# Designing a nanobody against an *Enterobius vermicularis* C-type lectin domain-containing protein

Target sequence: KQQAANCSYPHISVPEIPACYFEVKETGNYSEVSNRCQEHGMHVASVLSKKENDFLLTFLMGKYGNSFEHFLGLTEQGTWEDGSPVSFINGSSRCNVALTRFGWKCRMYTEHSAICKRIKVD

Starting nanobody, numbered sequentially along the chain: QVQLVESGGGLVQAGGSLRLSCAASGYIDKFYSVGWFRQAPGKEREGVAAMLIKFGALLYADSVKGRFTISRDKGKNTVYLQMDSLKPEDTATYYCAAMEIIGWGGVKFHWGQGTQVTVSS

In silico complex, binder last:
């Protein structure tokens, strides 16, 4: 299995989480933002731990303060778009969810930004 | 209780520099992040730069990358924003902010009172 390239601009990473991230700032419905993530070789982000959830909150709150809602990659079947096992839940499930300062909330028929993710392989 | 006090704002000509300070009355290492936001009249408050303390990372808005530098002085619990090559578009009230995550998803933001930066052409 070949290792993926390190994260480079405009993708981001932090040492404690083996993933690269990219923010789709332009709002869209889930399908639209998922397509934009795929254009970067990514999926709408899975969130596999409290630490990862805390990082994304910290990142988004650092940019936007209290006012953000960004799609995560949870499908209506309750699975992650990137195929990762569901090991952590912080709110709503079995719907397309957005990360908010109040946890994961179902967001159907509305447009939002998104967090994209690719698992970083060393 | 941590208080955040900004200083260093003022009037400067385009191309000039300013250094903002955010003095905290307590430990800033307990926060997930400490950083700077700005708000120009009629615009939404936006993040400028942040130190993601718990994750060892720095964030910058695209519009300030290469011109602004966030740093800290551990001995004084102070966070700085060095602003170089200032443009009229940087004119805004600048706020220091710190973020805690409390328990399962409880989020608390601490805000300073703001300091005015005005960049003349």
């Amino acid at each position: 299995k070949q290792q993926a390239a390190n994260c480079s601009y405009p993708h981001i990473s932090v040492p404690e989480i083996p993933a690269c991230y990219f923010e789709v700032k332009e709002t869209g419905n889930y399908s639209e933002v998922s397509n934009r993530c795929q254009e970067h070789g990514m999926h709408v982000a899975s969130v596999l731990s409290k630490k990862e959830n805390d990082f994304l909150l910290t990142f988004l709150m650092g940019k936007y303060g209290n006012s953000f809602e960004h799609f995560l990659g949870l499908t209506e079947q309750g699975t992650w778009e990137d195929g990762s096992p569901v090991s952590f839940i912080n709110g709503s499930s079995r719907c397309n969810v957005a990360l908010t300062r109040f946890g994961w909330k179902c967001r159907m028929y509305t447009e939002h930004s998104a967090i994209c993710k690719r698992i970083k392989v060393d | 209780q941590v208080q955040l006090v900004e200083s260093g704002g003022g009037l400067v000509q385009a191309g000039g520099s300013l250094r903002l300070s955010c003095a905290a009355s307590g430990y800033i290492d307990k926060f997930y992040s400490v950083g700077w936001f700005r708000q120009a009249p009629g615009k939404e408050r936006e993040g400028v730069a942040a130190m993601l303390i718990k994750f060892g990372a720095l964030l910058y808005a695209d519009s300030v990358k290469g011109r602004f530098t966030i740093s800290r002085d551990k001995g004084k619990n102070t966070v700085y924003l060095q602003m170089d090559s200032l443009k009229p578009e940087d004119t805004a009230t600048y706020y220091c902010a710190a973020m805690e995550i409390i328990g399962w998803g409880g989020v608390k933001f601490h805000w300073g009172q703001g300091t005015q930066v005005t960049v003349s052409s």

All structures and outcomes here reflect computational prediction rather than laboratory measurement.

## Design 1: F55Y

The starting nanobody is the first reference, the best design so far against which a change is judged. Its CDR2 residue Phe55 rests against the target's Val14, Asp54, Phe55 and Thr58, and F55Y adds a hydroxyl to that ring.

The variant is predicted to lose much of its affinity. It has no reliable bound structure, so new contacts cannot be assigned. The site may have no room or hydrogen-bonding partner for the hydroxyl.

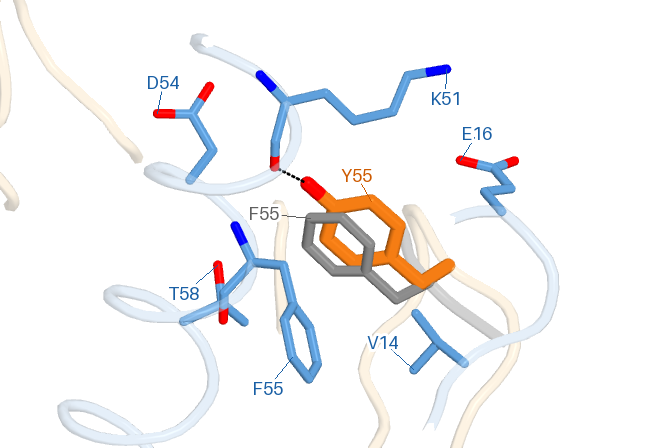
F55Y beside target Val14, Asp54, Phe55 and Thr58, with the old side chain gray, the new one orange and target residues blue. Each close-up shows one of several predicted models, with close polar atoms joined by dashes; the discussion ignores those that don't recur across predictions.

## Design 2: F55V

F55V replaces the same ring, which lies on target Val14 and the helix bearing Asp54, with a small branched side chain.

Predicted affinity decreases sharply, and the binding mode is uncertain. Valine is nonpolar but probably too short to fill the space. Together with tyrosine, it suggests that this site demands a particular shape.

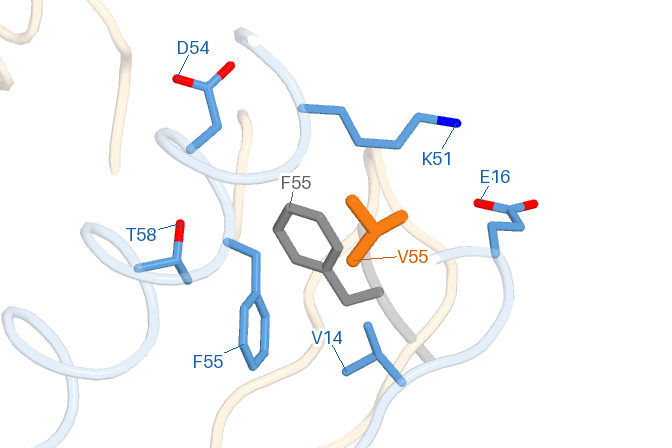
F55V with target Val14, Asp54, Phe55 and Thr58.

## Design 3: Y32I, F55L and F109M

Besides shrinking the binder's Phe55, this design alters Tyr32 in CDR1, which hydrogen-bonds to target Asp54 and touches Thr58, and Phe109 in CDR3, which contacts target Met61 and Gly65.

The computed outcome is a large loss of binding, with no dependable complex. Isoleucine cannot make tyrosine's hydrogen bond and leucine lacks a flat ring, but the changes cannot be assessed separately.

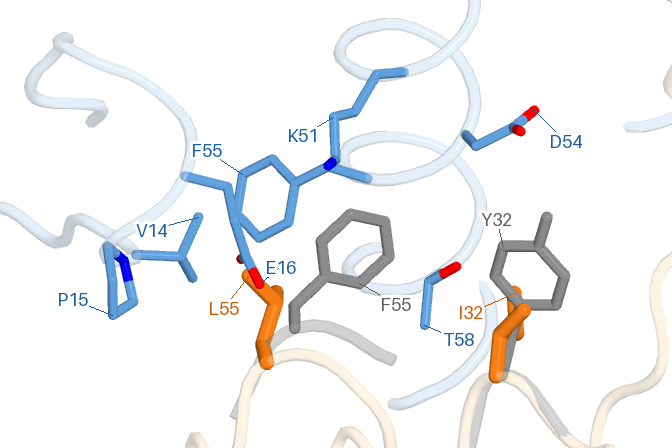
F55L and Y32I overlaid on the reference pose, near target Val14, Asp54, Phe55 and Thr58.

## Design 4: S33Q, L59E and F109N

The binder's Ser33 in CDR1 grazes target Thr58, its Leu59 in CDR2 lies against target Phe59, and its Phe109 meets target Met61 and Gly65.

In prediction, this mutant looks like a long step backward, and its placement is unresolved. Putting charged or polar groups against nonpolar partners could be costly, although no single change can be blamed.

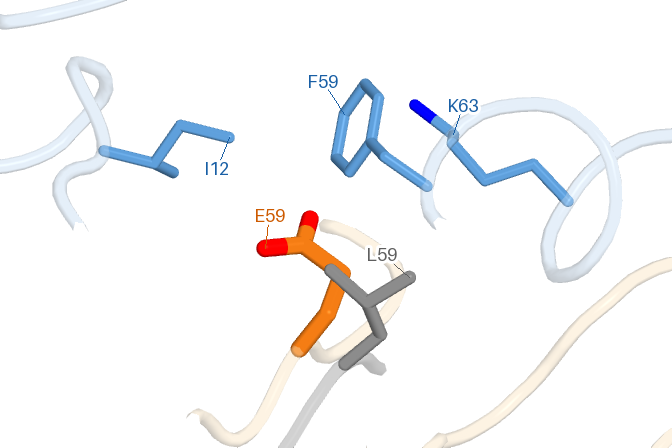
L59E with target Ile12, Phe59 and Lys63.

## Design 5: K54F

The binder's Lys54, in CDR2, only brushes target Glu16. K54F exchanges its flexible, charged side chain for an aromatic one.

The variant is expected to lose affinity heavily, and no trustworthy pose emerges. So faint a contact hardly explains this, though lysine may provide longer-range attraction or support the loop's shape.

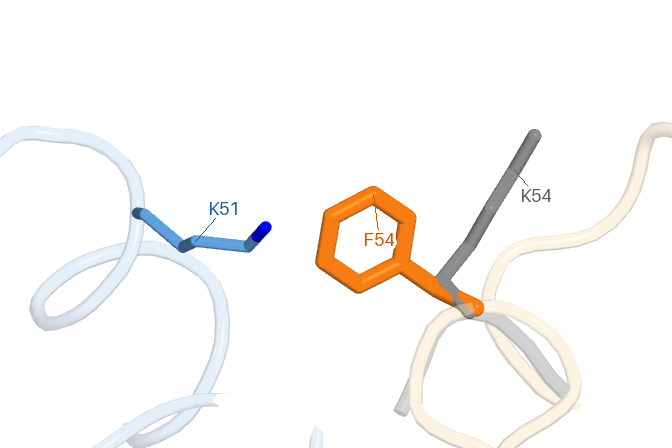
K54F overlaid on the reference pose, near target Lys51.

## Design 6: I101R

Ile101, in the binder's CDR3, sits against target Asp54 and Leu57. I101R introduces a long, positively charged side chain.

Modelled affinity falls steeply, leaving the bound arrangement in doubt. Arginine might seem a natural partner for Asp54, but it probably fits poorly beside Leu57, and the target's nearby Lys50 could repel it.

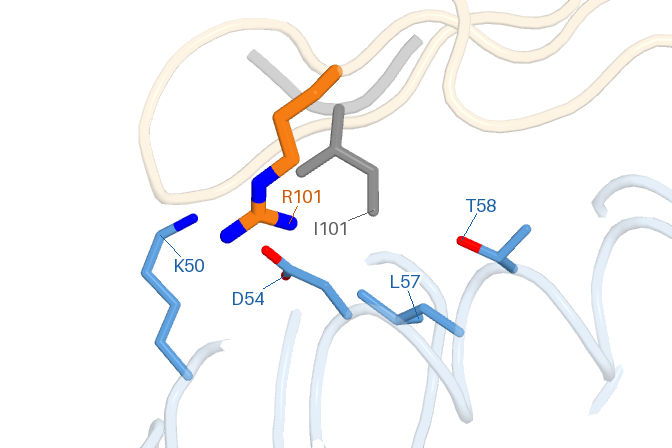
I101R with target Lys50, Asp54, Leu57 and Thr58.

## Design 7: G105Y

The binder's Gly105, in CDR3, has no side chain and makes only marginal contact with target Arg101. G105Y places a large ring there.

The predicted outcome is a gain in binding, and this design becomes the reference. Tyr105 lightly touches target Asn90, Arg101 and Phe102, while binder Val107 gains contact with Arg101. The ring may extend the interface onto these target loops or steady CDR3, though such light contacts leave the reason uncertain.

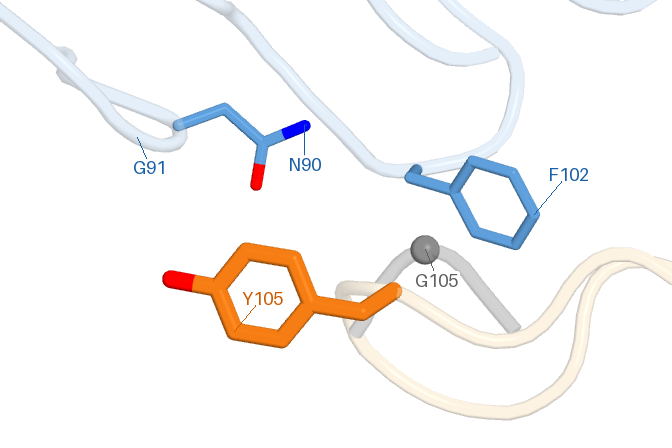
G105Y with target Asn90, Gly91 and Phe102.

## Design 8: F55Y

F55Y is now made with Tyr105 present. In this reference, the binder's Phe55 contacts target Asp54, Phe55 and Thr58.

The mutant looks like a major setback in predicted binding, again without a credible pose. The addition in CDR3 apparently cannot compensate for disturbing this CDR2 site.

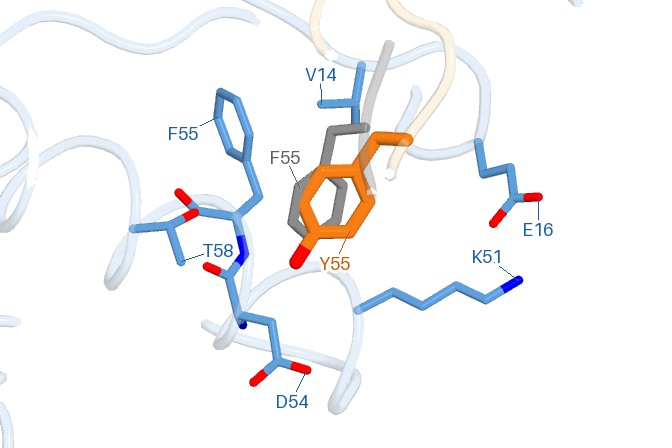
F55Y with target Val14, Asp54, Phe55 and Thr58.

## Design 9: L59Y

The binder's Leu59 now touches target Phe59, Gly62 and Lys63. L59Y makes this side chain larger and aromatic.

The variant is expected to keep about the reference's affinity, and Leu59 is retained. Tyr59 still meets Phe59 and Lys63 but not Gly62, and binder Val107 loses its contact with target Arg101. Either side chain seems to offer enough nonpolar surface here.

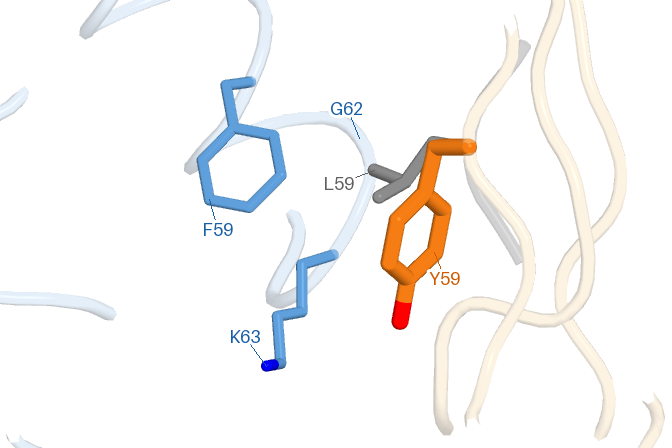
L59Y with target Phe59, Gly62 and Lys63.

## Design 10: G56R

Gly56, in the binder's CDR2, has no persistent contact with the target. G56R adds both reach and positive charge.

Predicted affinity increases, making this the new reference. Arg56 forms a salt bridge with target Glu16, while binder Val107 leaves target Arg101. The likely benefit is a new charge pair, obtained without replacing the neighboring binder Phe55.

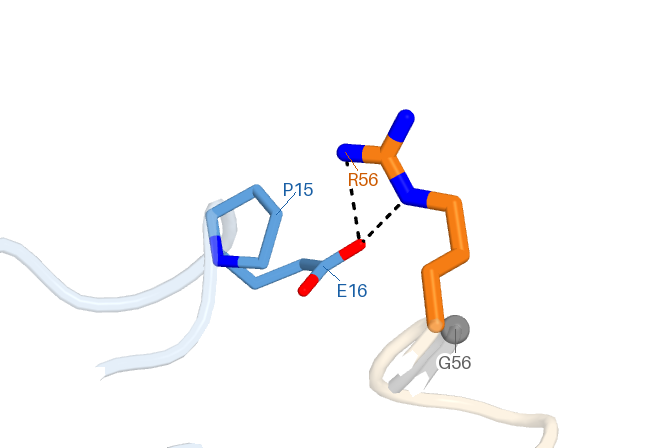
G56R with target Pro15 and Glu16.

## Design 11: K108Y

The binder's Lys108, in CDR3, makes no lasting contact with the target. K108Y trades its charge for a ring.

The computed outcome is no real change in binding, so the reference stands. Tyr108 also stays clear of the target, which probably explains why the position's chemistry matters little.

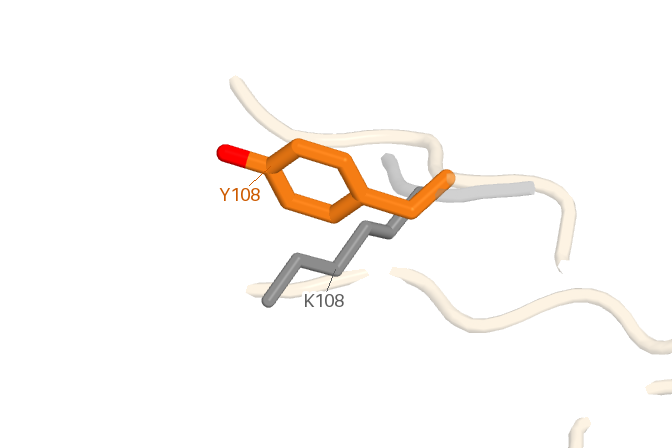
K108Y, with no target residue close enough to be drawn.

## Design 12: R56K

The binder's Arg56 pairs with target Glu16. R56K keeps the charge but carries it on a smaller group.

In prediction, the mutant looks like a wash, and Arg56 stays. Lys56 preserves the salt bridge and also touches target Pro15. A positive charge within reach of Glu16 seems to matter more than which residue supplies it.

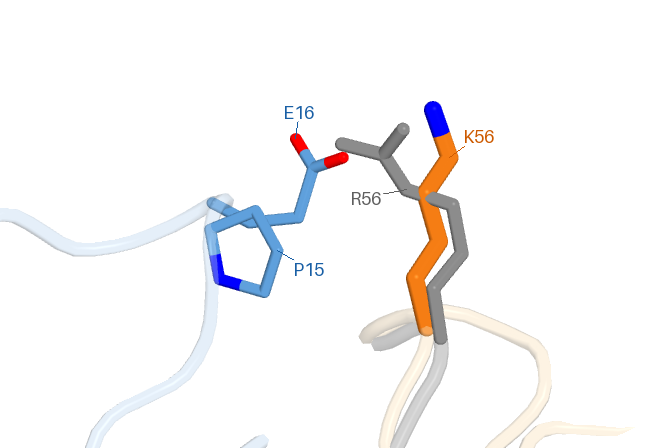
R56K with target Pro15 and Glu16.

## Design 13: V34M, I102T and F109M

Neither Val34 in CDR1 nor Ile102 in CDR3 consistently touches the target. The binder's Phe109 lies against target Met61, Gly65 and Asn66.

This variant is predicted to gain affinity, and all three changes enter the reference. Met34 and Thr102 remain out of contact, and Met109 keeps only Met61. Target Leu57 now meets binder Met99 instead of Ile101. CDR3 may settle differently, but the contacts do not explain the gain or show which change deserves credit. F109M also appears in design 3, so it is not harmful in every setting.

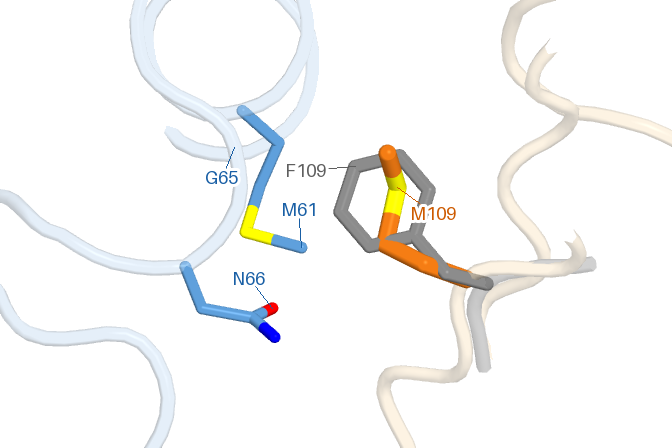
F109M with target Met61, Gly65 and Asn66.

## Design 14: K108Y

K108Y is made again in the updated reference, where the binder's Lys108 still has no stable target partner.

Modelled affinity is roughly maintained, and the change is not kept. Tyr108 does not engage the target. Elsewhere, the backbone of binder Gly103 gains a hydrogen bond to target Lys50, while binder Asp62 loses its salt bridge to target Lys25. These shifts may offset each other, or both may be minor.

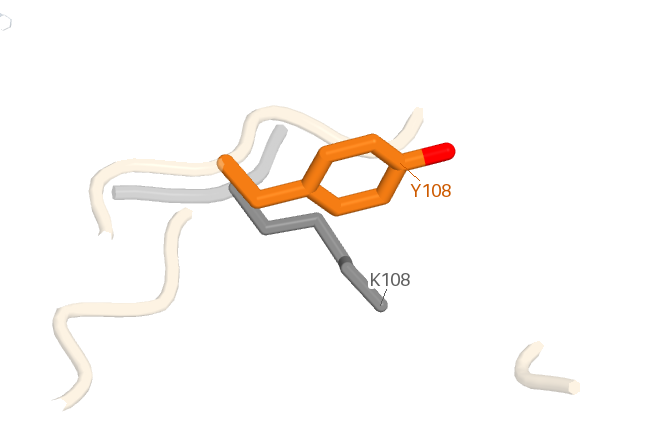
K108Y, with no target residue near enough to show.

## Design 15: G106T

The binder's Gly106, in CDR3, has no regular contact with the target. G106T adds a branched side chain that restricts the backbone.

The predicted outcome is essentially unchanged binding, so Gly106 remains. Thr106 finds no partner either, and the loop apparently tolerates the lost flexibility.

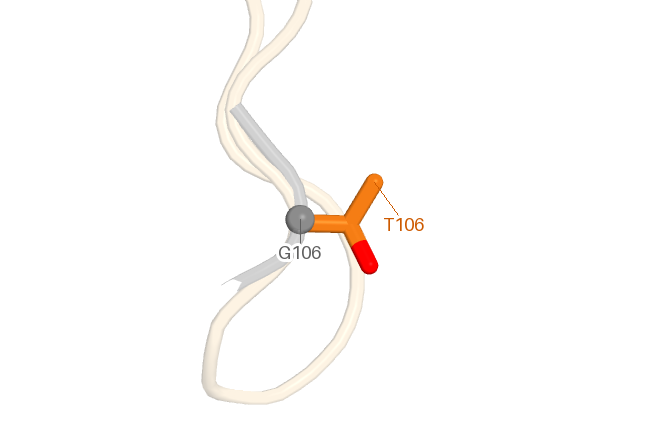
G106T, with no target residue in drawing range.

## Design 16: F55R

The binder's Phe55 now contacts target Val14, Glu16, Asp54, Phe55 and Thr58. F55R puts a positive charge near the acidic residues in that group.

The mutant looks like a severe decline in predicted binding, with no well-defined complex. Arginine suits the adjacent position 56, but here any attraction probably cannot repay the loss of a closely fitting nonpolar ring.

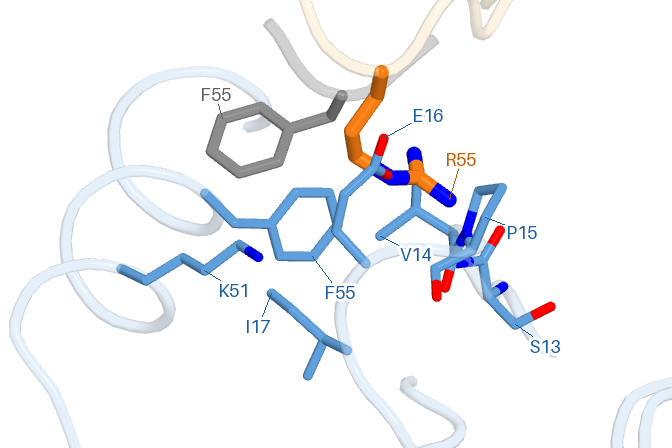
F55R overlaid on the reference pose, near target Val14, Glu16, Lys51 and Phe55.

## Design 17: F55R, L59G and I101V

The binder's Phe55, with the same partners, again becomes arginine. This design also trims binder Leu59, which touches target Phe59 and Lys63, and binder Ile101, which touches target Asp54.

The variant is expected to lose a great deal of affinity, and its pose is unreliable. F55R alone suffices for such a loss, so little can be concluded about the other changes.

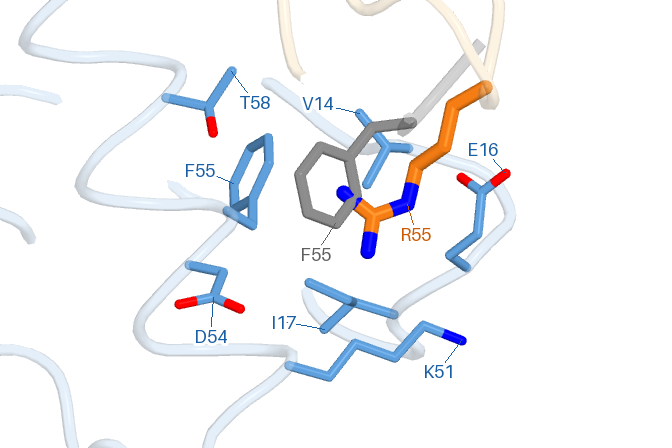
F55R with target Val14, Glu16, Asp54, Phe55 and Thr58.

## The final design

Design 13 is the best overall, carrying V34M, G56R, I102T, G105Y and F109M. Its interface is confidently modelled, and its predicted binding is far better than that of the starting nanobody.

Final sequence: QVQLVESGGGLVQAGGSLRLSCAASGYIDKFYSMGWFRQAPGKEREGVAAMLIKFRALLYADSVKGRFTISRDKGKNTVYLQMDSLKPEDTATYYCAAMEITGWYGVKMHWGQGTQVTVSS

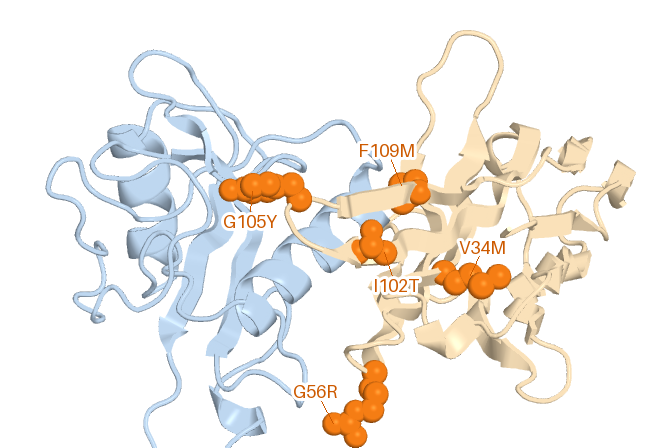
The final complex, with the target pale blue, the binder pale orange and side chains that differ from the start as orange spheres.

## What this target wants from a binder

The predictions favor nonpolar coverage of the target's helical surface from Asp54 to Lys63. The binder's Phe55 is the clearest requirement, since tyrosine, valine and arginine each cause a large predicted loss. Binder Leu52 and Met99 cover target Thr58, and Met99, Val107 and Met109 surround target Met61. Leucine or tyrosine at binder position 59 suits target Phe59.

Polar contacts border this core. The predictions favor arginine or lysine at binder position 56, paired with target Glu16, and tyrosine at 105, which in the final design rests on target Asn90, Phe102 and Gly103. Binder Tyr32 keeps its hydrogen bond to target Asp54. In the framework, Phe37 contacts target Gly62 and Gly65, Gly47 forms a backbone hydrogen bond with target Lys63, and Asp62 pairs with target Lys25, though none of these is tested alone.

The predictions argue against replacing binder Phe55, exchanging Lys54 for phenylalanine, or putting arginine in place of Ile101, and the changes tried at 106 and 108 offer no clear benefit. Overall, they favor preserving the fitted core and adding contacts at its edges, where a glycine leaves room for a side chain that can reach the target.